# Side-chain choices for a nanobody against a Mycobacteriaceae tryptophanase

The target is a protein annotated as a tryptophanase from Mycobacteriaceae, and the sequence used here may be just one domain of it. The binder is a 121-residue nanobody (VHH).

Target sequence: MASASMTKVTESQLAWELADRVGARLSHEDRTAVFVDLGCGDFLSAIHRILHIVVQNQHRLPAMSLERLHIWSRIYGREPEYAPLLARVKKAPPR

Starting nanobody: QVQLVESGGGLVQAGGSLRLSCAASGFTSNVLNMAWYRQAPGKEREWVAAIIPGVDIIRYADSVKGRFTISRDNAKNTVYLQMNSLKPEDTAVYYCNVQARTRSGLVVQYWGQGTQVTVSA

Backbone model:
């Protein structure tokens, strides 16, 4: 019923949320690159970088994070660009 | 209550200088970065410069490198933008932007009201 309650997802909120979820698992170099992207307001670059790190290191993301990424990509017309990458991200198991 | 107040804008001839200030108050959370943006008439708002304290790095947009300098006064919670060698294309409303983490962990952006910079040929 309430699955569409996320009618607005900003790039900045999404970028920082992802950085928070993966931050402890990032190398110093990766963390620096992500924080520079975020601090410069280059939130698309931050999201892109985090997703590639997540896929490369086979990290899992919560289903809610993946849902927000899909919603964001659809709202901003980026689904063809990002759907293949998102399909490669491992999901947290149910339960 | 969070407030960002920009000042220092004005009218200046090409080649001149201006110094913008942004006084930040009312923050009860961690400031993650402070930045300047600008918006020219009929254009989208664009990033100009940022101080990123978490990694102790300063960055500039290519269009202002070498001419603008961002700095911060931690004691006054104020960020500055020194603008030298100004060009007519620098004409814009300049906005202070702060990203901060709330007590709940959510990151929010705060924007000032803007200060007009006009550079005449």
């Amino acid at each position: 019923m309430a699955s569409a309650s996320m009618t607005k997802v900003t790039e900045s909120q999404l970028a920082w949320e992802l950085a928070d979820r993966v931050g402890a698992r990032l190398s110093h170099e990766d963390r620096t690159a992500v924080f520079v992207d975020l601090g410069c307001g280059d939130f698309l670059s931050a999201i892109h970088r985090i997703l590639h790190i997540v896929v490369q290191n086979q990290h899992r993301l919560p289903a809610m994070s993946l849902e927000r990424l899909h919603i964001w990509s659809r709202i901003y017309g980026r689904e063809p660009e990002y759907a293949p990458l998102l399909a490669r991200v491992k999901k947290a198991p149910p339960r | 209550q969070v407030q960002l107040v920009e000042s220092g804008g004005g009218l200046v001839q090409a080649g001149g200088s201006l110094r913008l200030s942004c006084a930040a108050s009312g923050f009860t959370s961690n400031v993650l970065n402070m930045a300047w943006y600008r918006q020219a008439p009929g254009k989208e708002r664009e990033w100009v410069a940022a101080i990123i304290p978490g990694v102790d790095i300063i960055r500039y947009a290519d269009s202002v490198k070498g001419r603008f300098t961002i700095s911060r006064d931690n004691a006054k919670n104020t960020v500055y933008l020194q603008m030298n060698s100004l060009k007519p294309e620098d004409t814009a409303v300049y906005y202070c932007n702060v990203q901060a983490r709330t007590r709940s962990g959510l990151v929010v952006q705060y924007w000032g009201q803007g200060t007009q910079v006009t550079v005449s040929a």

The site is mostly helical. One stretch of the target contributes Ser12, Gln13, Trp16 and Asp20, and another runs from Arg31 to Phe43, including Thr32, Phe35, Val36, Leu38, Gly39, Cys40 and a loop residue, Gly41. Numbering is sequential along each chain and follows no antibody scheme.

All structures and outcomes here come from computation, and none has been measured in an experiment. Each variant is built on and compared with the reference, meaning the best design up to that point. Substitutions are always in the nanobody.

## 1. Val31Ile/Asn33Val

Both positions are in CDR1. Val31 has no consistent contact with the target, while Asn33 rests against the target's Gly39 and hydrogen-bonds to its backbone.

The pair is predicted to improve binding and becomes the reference. Ile31 still makes no lasting contact, and Val33 stays against Gly39 without the hydrogen bond. Glycine leaves the helix backbone exposed, and a compact nonpolar group may cover that spot at a lower desolvation cost than an amide. Neither substitution is tested alone, so the credit is shared.

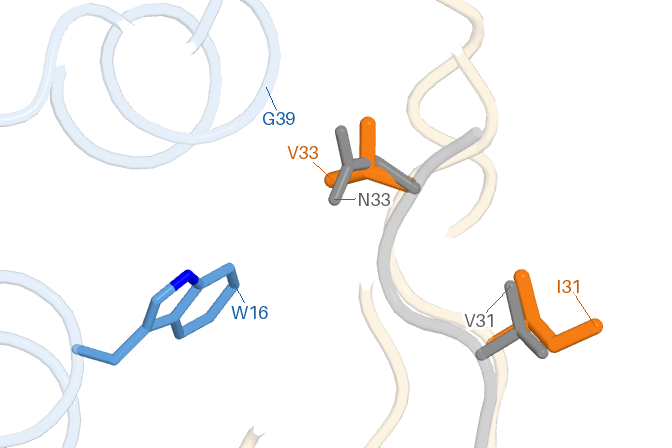
Asn33Val and Val31Ile with target Trp16 and Gly39; in the close-ups, old side chains are gray, new ones orange and target residues blue. These views use one predicted model apiece and draw its polar contacts as dashes; the text goes by what most predictions agree on, which may be fewer bonds.

## 2. Ile57Thr/Gln99Leu

Ile57 in CDR2 leans on the target's Val36. Gln99 in CDR3 hydrogen-bonds to target Trp16 and the backbone of Leu38, and also touches Phe43.

Predicted binding is much weaker, and the reference stands. The variant cannot be placed reliably on the target, so there are no new contacts to read. Threonine offers Val36 less nonpolar surface and leucine cannot form the glutamine's hydrogen bonds, but this variant alone cannot separate those costs.

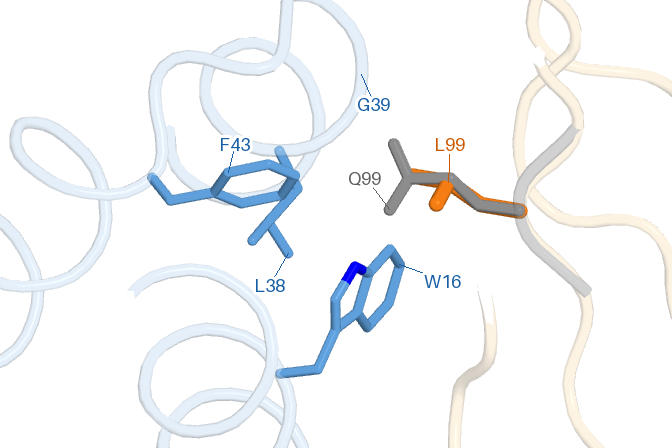
Gln99Leu with target Trp16, Leu38, Gly39 and Phe43, the variant overlaid on the earlier design's pose.

## 3. Ile57Thr

Here the isoleucine that touches target Val36 is replaced on its own, with Gln99 left in place.

This variant ranks lower and is dropped. The nanobody settles in a different pose, where Thr57 has no stable contact with the target. Threonine keeps the branched shape of isoleucine but is shorter and more polar, so it probably lacks the reach to hold on to Val36.

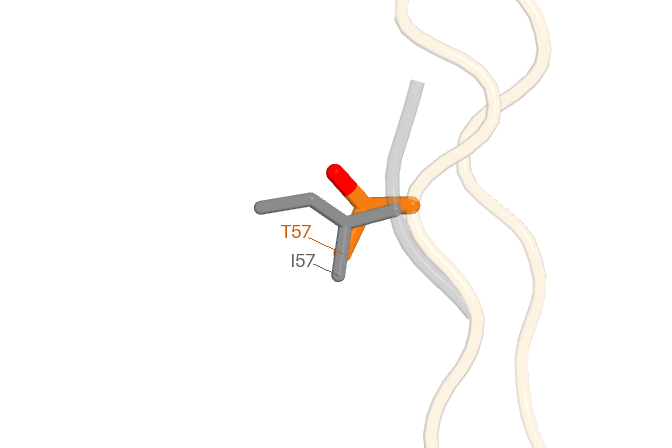
Ile57Thr with the old binder overlaid on the new pose, where no target residue is near enough to be drawn.

## 4. Val33His/Arg101Met

Val33 covers the target's Gly39, and Arg101 in CDR3 forms a salt bridge with the target's Asp20.

The combination is expected to reduce affinity sharply and is not kept. No trustworthy binding mode emerges. An imidazole ring may be too bulky for the close approach to Gly39, and methionine, though long and flexible like arginine, has no charge to offer Asp20. Either or both could be responsible.

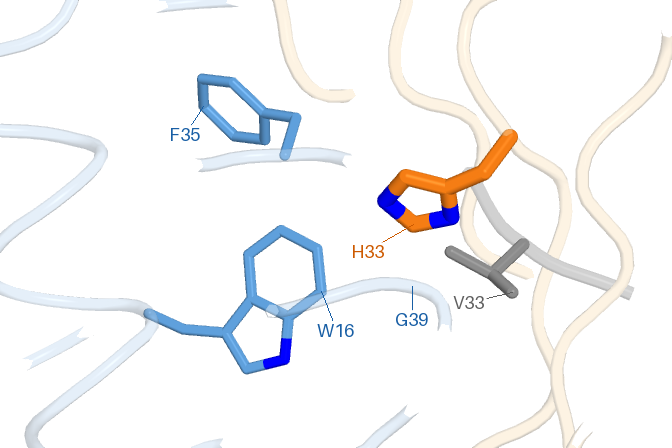
Val33His with target Trp16, Phe35 and Gly39.

## 5. Ala50Trp/Gly105Leu

Ala50 in CDR2 only grazes target Gly39. Gly105 in CDR3 makes no regular contact with the target.

The variant ranks far lower, with no dependable pose, and both substitutions are discarded. The small gap beside Ala50 may have no room for an indole ring. Replacing Gly105 could also restrict a backbone shape that CDR3 needs, so crowding at the interface is only one possible explanation.

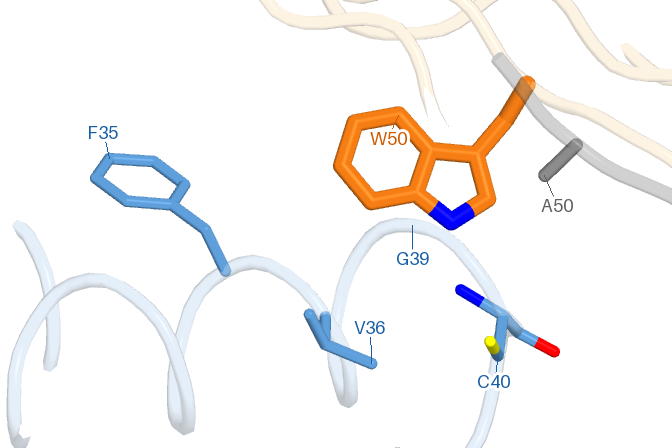
Ala50Trp with target Phe35, Val36, Gly39 and Cys40.

## 6. Gln99Leu

This time Gln99 changes alone. Its partners on the target are Trp16 and the Leu38 backbone, through hydrogen bonds, and the ring of Phe43.

The substitution is predicted to impair binding severely, so Gln99 stays. The model finds no convincing placement, which shows that this change is enough to produce a loss like that of variant 2. Leucine might look suitable among aromatic neighbors, but an indole NH and a backbone polar group need partners when buried. The glutamine amide provides them and probably fixes CDR3 across both stretches of the site.

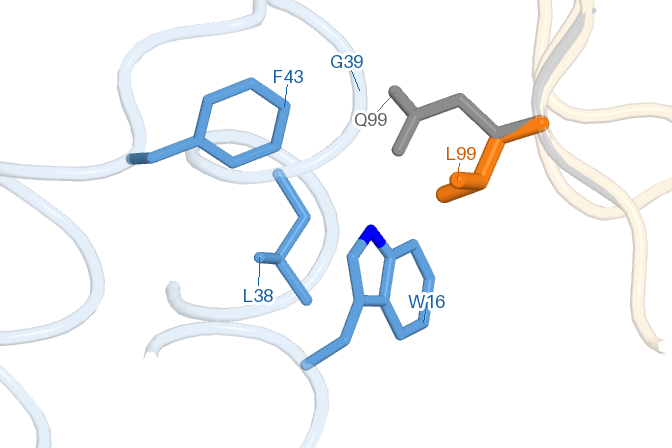
Gln99Leu as a single substitution, overlaid on the earlier design's pose, with target Trp16, Leu38, Gly39 and Phe43.

## 7. Val55Thr

Val55 in CDR2 lies against the target's Phe35. Threonine has almost the same shape, with a hydroxyl in place of one methyl group.

The variant is predicted to bind much more weakly and is set aside. Its position on the target becomes uncertain. Since size hardly changes, polarity is the likely cause: a hydroxyl pressed against a phenyl ring gives up water and gets little in return.

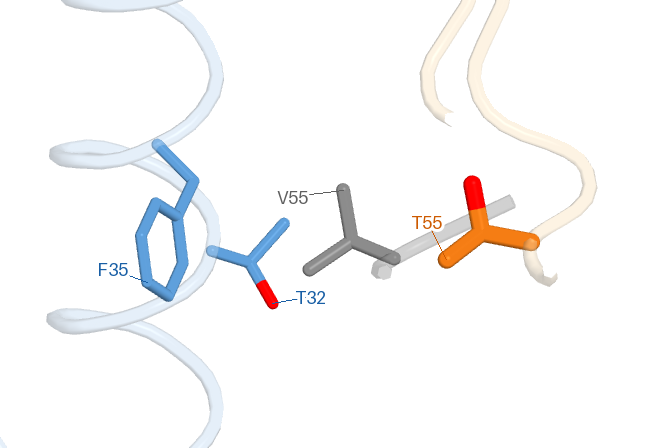
Val55Thr with target Thr32 and Phe35, the variant overlaid on the earlier design's pose.

## 8. Leu32Val

Leu32 in CDR1 contacts the target's Trp16. Valine is also aliphatic, but one carbon smaller.

Predicted binding is essentially unchanged, and the reference keeps Leu32. Val32 still reaches Trp16. The broad indole surface apparently accepts either side chain, suggesting some freedom in how this contact is made.

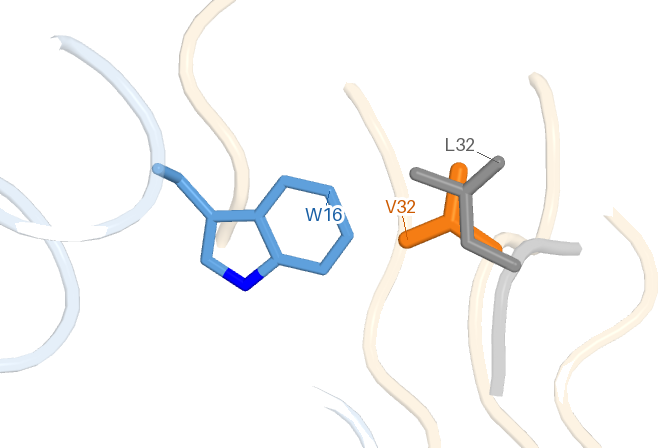
Leu32Val beside target Trp16.

## 9. Leu32Ile/Arg101Gln

Leu32, which touches target Trp16, becomes its isomer. Arg101, the salt-bridge partner of target Asp20, becomes a shorter, neutral amide.

The pair ranks far lower and is not carried forward. No reliable complex is modelled. Because valine is tolerated at position 32, suspicion falls mainly on the lost charge at 101, although isoleucine is never tested alone and could contribute.

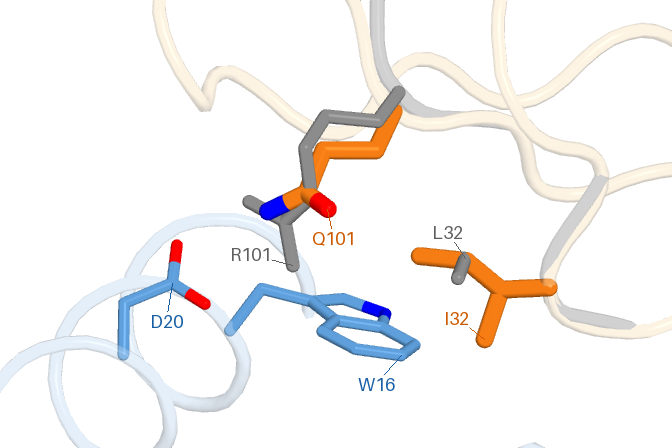
Arg101Gln and Leu32Ile with target Trp16 and Asp20, the variant overlaid on the earlier design's pose.

## 10. Gly54Ile

Gly54 has no persistent target contact. It sits in CDR2 between Ile52 and Val55, both of which touch the target's Phe35.

This substitution is expected to enhance affinity, and the reference now includes it. Ile54 joins its neighbors against Phe35. The likely benefit is fuller burial of that aromatic ring, from a position that previously had no side chain to contribute.

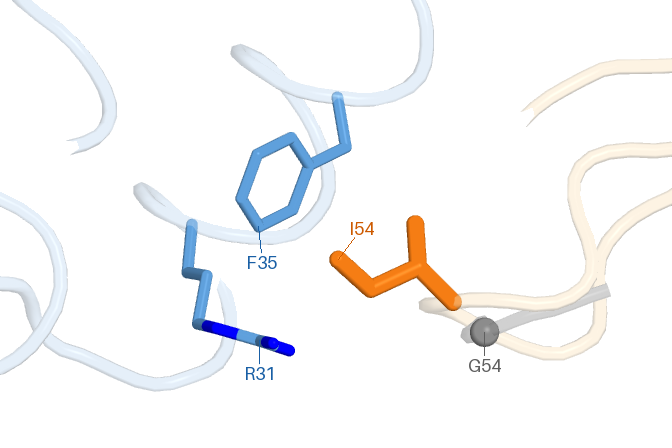
Gly54Ile with target Arg31 and Phe35.

## 11. Pro53Ala/Ile57Glu

Both changes are in CDR2. Pro53 does not engage the target in any sustained way, and Ile57 contacts target Val36.

The variant is predicted to bind more tightly and takes over as the reference. Ala53 remains out of steady contact, while Glu57 keeps Val36 and also reaches the target's Thr32. Glutamate's methylene groups may supply the packing while its carboxylate stays near solvent, and no salt bridge is seen for it. Together with the threonine result, this suggests that reach matters at 57. Removing the proline may also relax the loop, so the gain belongs to the pair.

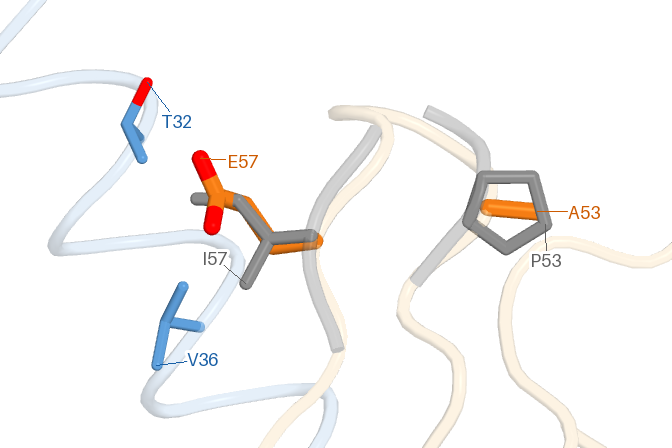
Ile57Glu and Pro53Ala with target Thr32 and Val36.

## 12. Val55Gln/Glu57Asp

Val55 is part of the cluster around target Phe35, and Glu57 lies along target Thr32 and Val36.

Predicted binding is far weaker, and the reference is unchanged. The variant has no well-defined pose. Glutamine puts a polar group beside Phe35, as threonine did, while aspartate keeps the charge at 57 but shortens the side chain. Both fit the earlier patterns, though their effects cannot be separated here.

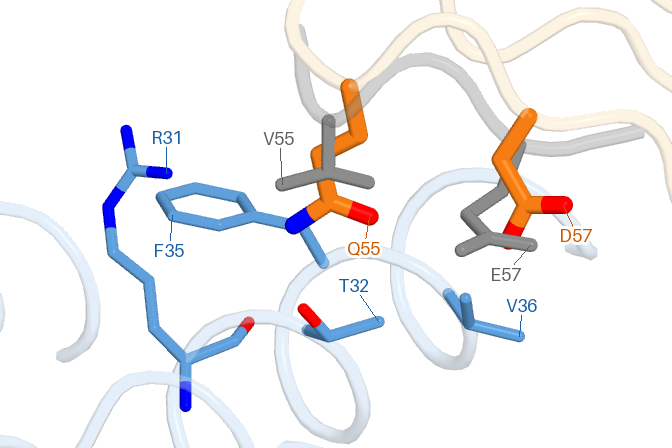
Val55Gln and Glu57Asp with target Arg31, Thr32, Phe35 and Val36, the variant overlaid on the earlier design's pose.

## 13. Ile52Phe/Ile54Leu

In the reference, Ile52 touches the target's Phe35 and Gly39, and Ile54 touches Phe35.

The pair is predicted to impair binding greatly and is dropped. Phe52 keeps both partners and adds target Val36 and Cys40, and Leu54 still meets Phe35. Elsewhere, however, Glu57 loses Thr32 and Val36, and the nanobody's Arg59 loses Cys40. The larger ring may wedge the rest of CDR2 away from the helix, although Leu54 could play a part. New contacts at one position can come at the expense of its neighbors.

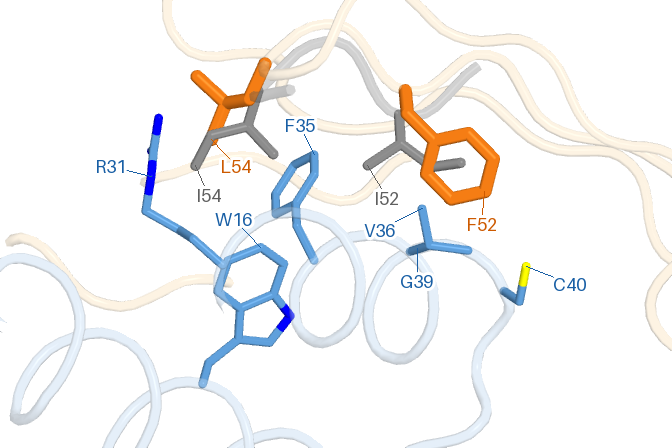
Ile52Phe and Ile54Leu with target Trp16, Arg31, Phe35, Val36, Gly39 and Cys40.

## 14. Leu32Pro/Ile52Tyr

Leu32 rests against target Trp16, and Ile52 spans target Phe35 and Gly39.

This variant ranks much lower, so neither change is retained. The model cannot dock it with confidence. Tyrosine may crowd the helix as phenylalanine seems to, and proline removes a backbone NH and could reshape CDR1. The loss cannot be assigned to just one of them.

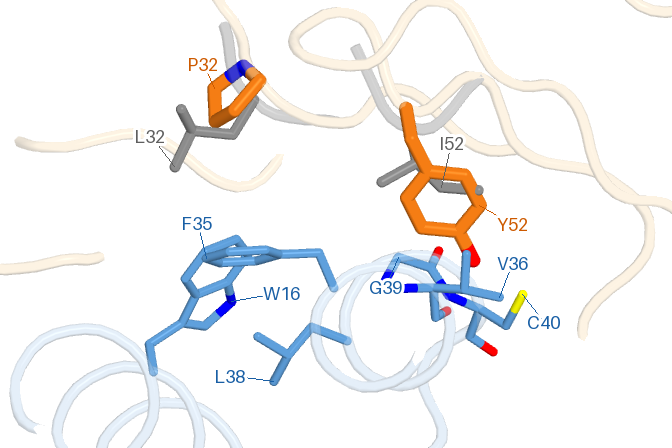
Ile52Tyr and Leu32Pro with target Trp16, Phe35, Val36, Leu38, Gly39 and Cys40, the variant overlaid on the earlier design's pose.

## 15. Arg101Tyr

The arginine that forms the salt bridge to target Asp20 is now replaced with no accompanying change.

The substitution is expected to reduce affinity, and Arg101 is retained. Tyr101 does hydrogen-bond to Asp20, but a neutral hydroxyl probably cannot match a charged guanidinium. The loss is smaller than in the methionine and glutamine variants, though each of those carries a second substitution.

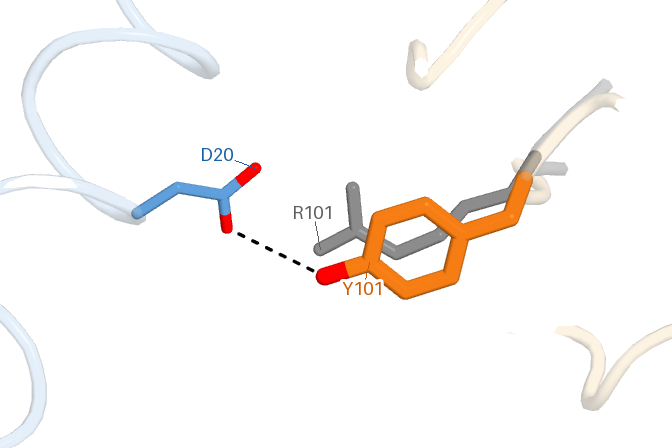
Arg101Tyr beside target Asp20.

## 16. Ile52Asn

Ile52, in contact with target Phe35 and Gly39, is exchanged for a polar residue of roughly similar size.

The variant is predicted to bind far more weakly and does not replace the reference. The pose changes, and Asn52 touches target Cys40 in place of Phe35 and Gly39. An amide is probably a poor match for this nonpolar patch. Taken with the aromatic variants, the result suggests that position 52 needs both hydrophobicity and moderate size.

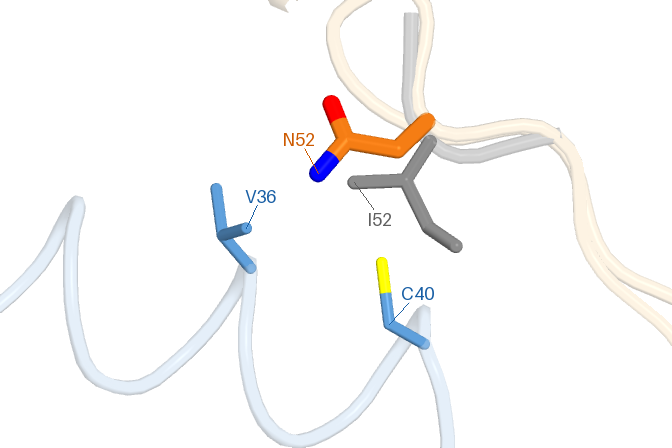
Ile52Asn with target Val36 and Cys40, the old binder overlaid on the new pose.

## The final design and what the target wants

The best design is variant 11, which carries Val31Ile/Asn33Val/Pro53Ala/Gly54Ile/Ile57Glu. It ranks far higher than the starting nanobody, and its interface is modelled with confidence.

Final nanobody: QVQLVESGGGLVQAGGSLRLSCAASGFTSNILVMAWYRQAPGKEREWVAAIIAIVDEIRYADSVKGRFTISRDNAKNTVYLQMNSLKPEDTAVYYCNVQARTRSGLVVQYWGQGTQVTVSA

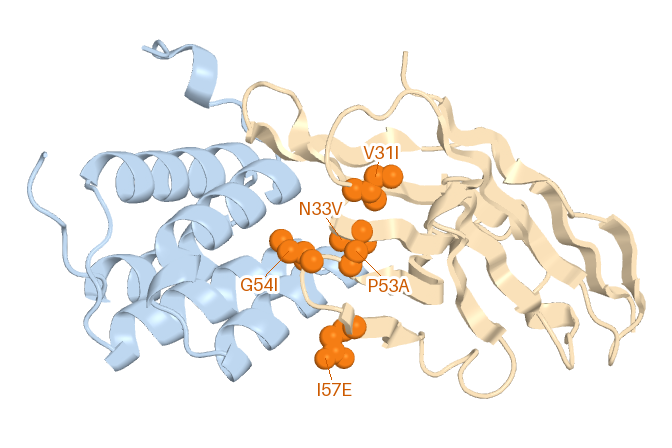
The whole final complex, with the target pale blue, the binder pale orange and side chains that differ from the start shown as orange spheres.

The predictions favor an aliphatic cluster around the target's Phe35, made by binder Ile52, Ile54 and Val55. Next to it they favor a compact residue such as Val33 over target Gly39, and a side chain at 57 long enough to reach target Val36. Glutamate serves there in combination with Ala53.

In CDR3 they favor specific polar partners: Gln99 for target Trp16 and the Leu38 backbone, and Arg101 for target Asp20. Leucine or valine at binder position 32 suits Trp16. Binder Trp47, Arg59, Val107 and Gln109 add contacts with target Cys40, Val36, Trp16 and Phe43, but these positions remain untested.

The clearest things to avoid, by these predictions, are polar residues at 52 or 55, a short polar one at 57, and loss of the amide at 99 or the charge at 101. Large rings at 33, 50 or 52, close to target Gly39, also look unfavorable, although that evidence comes only from paired substitutions.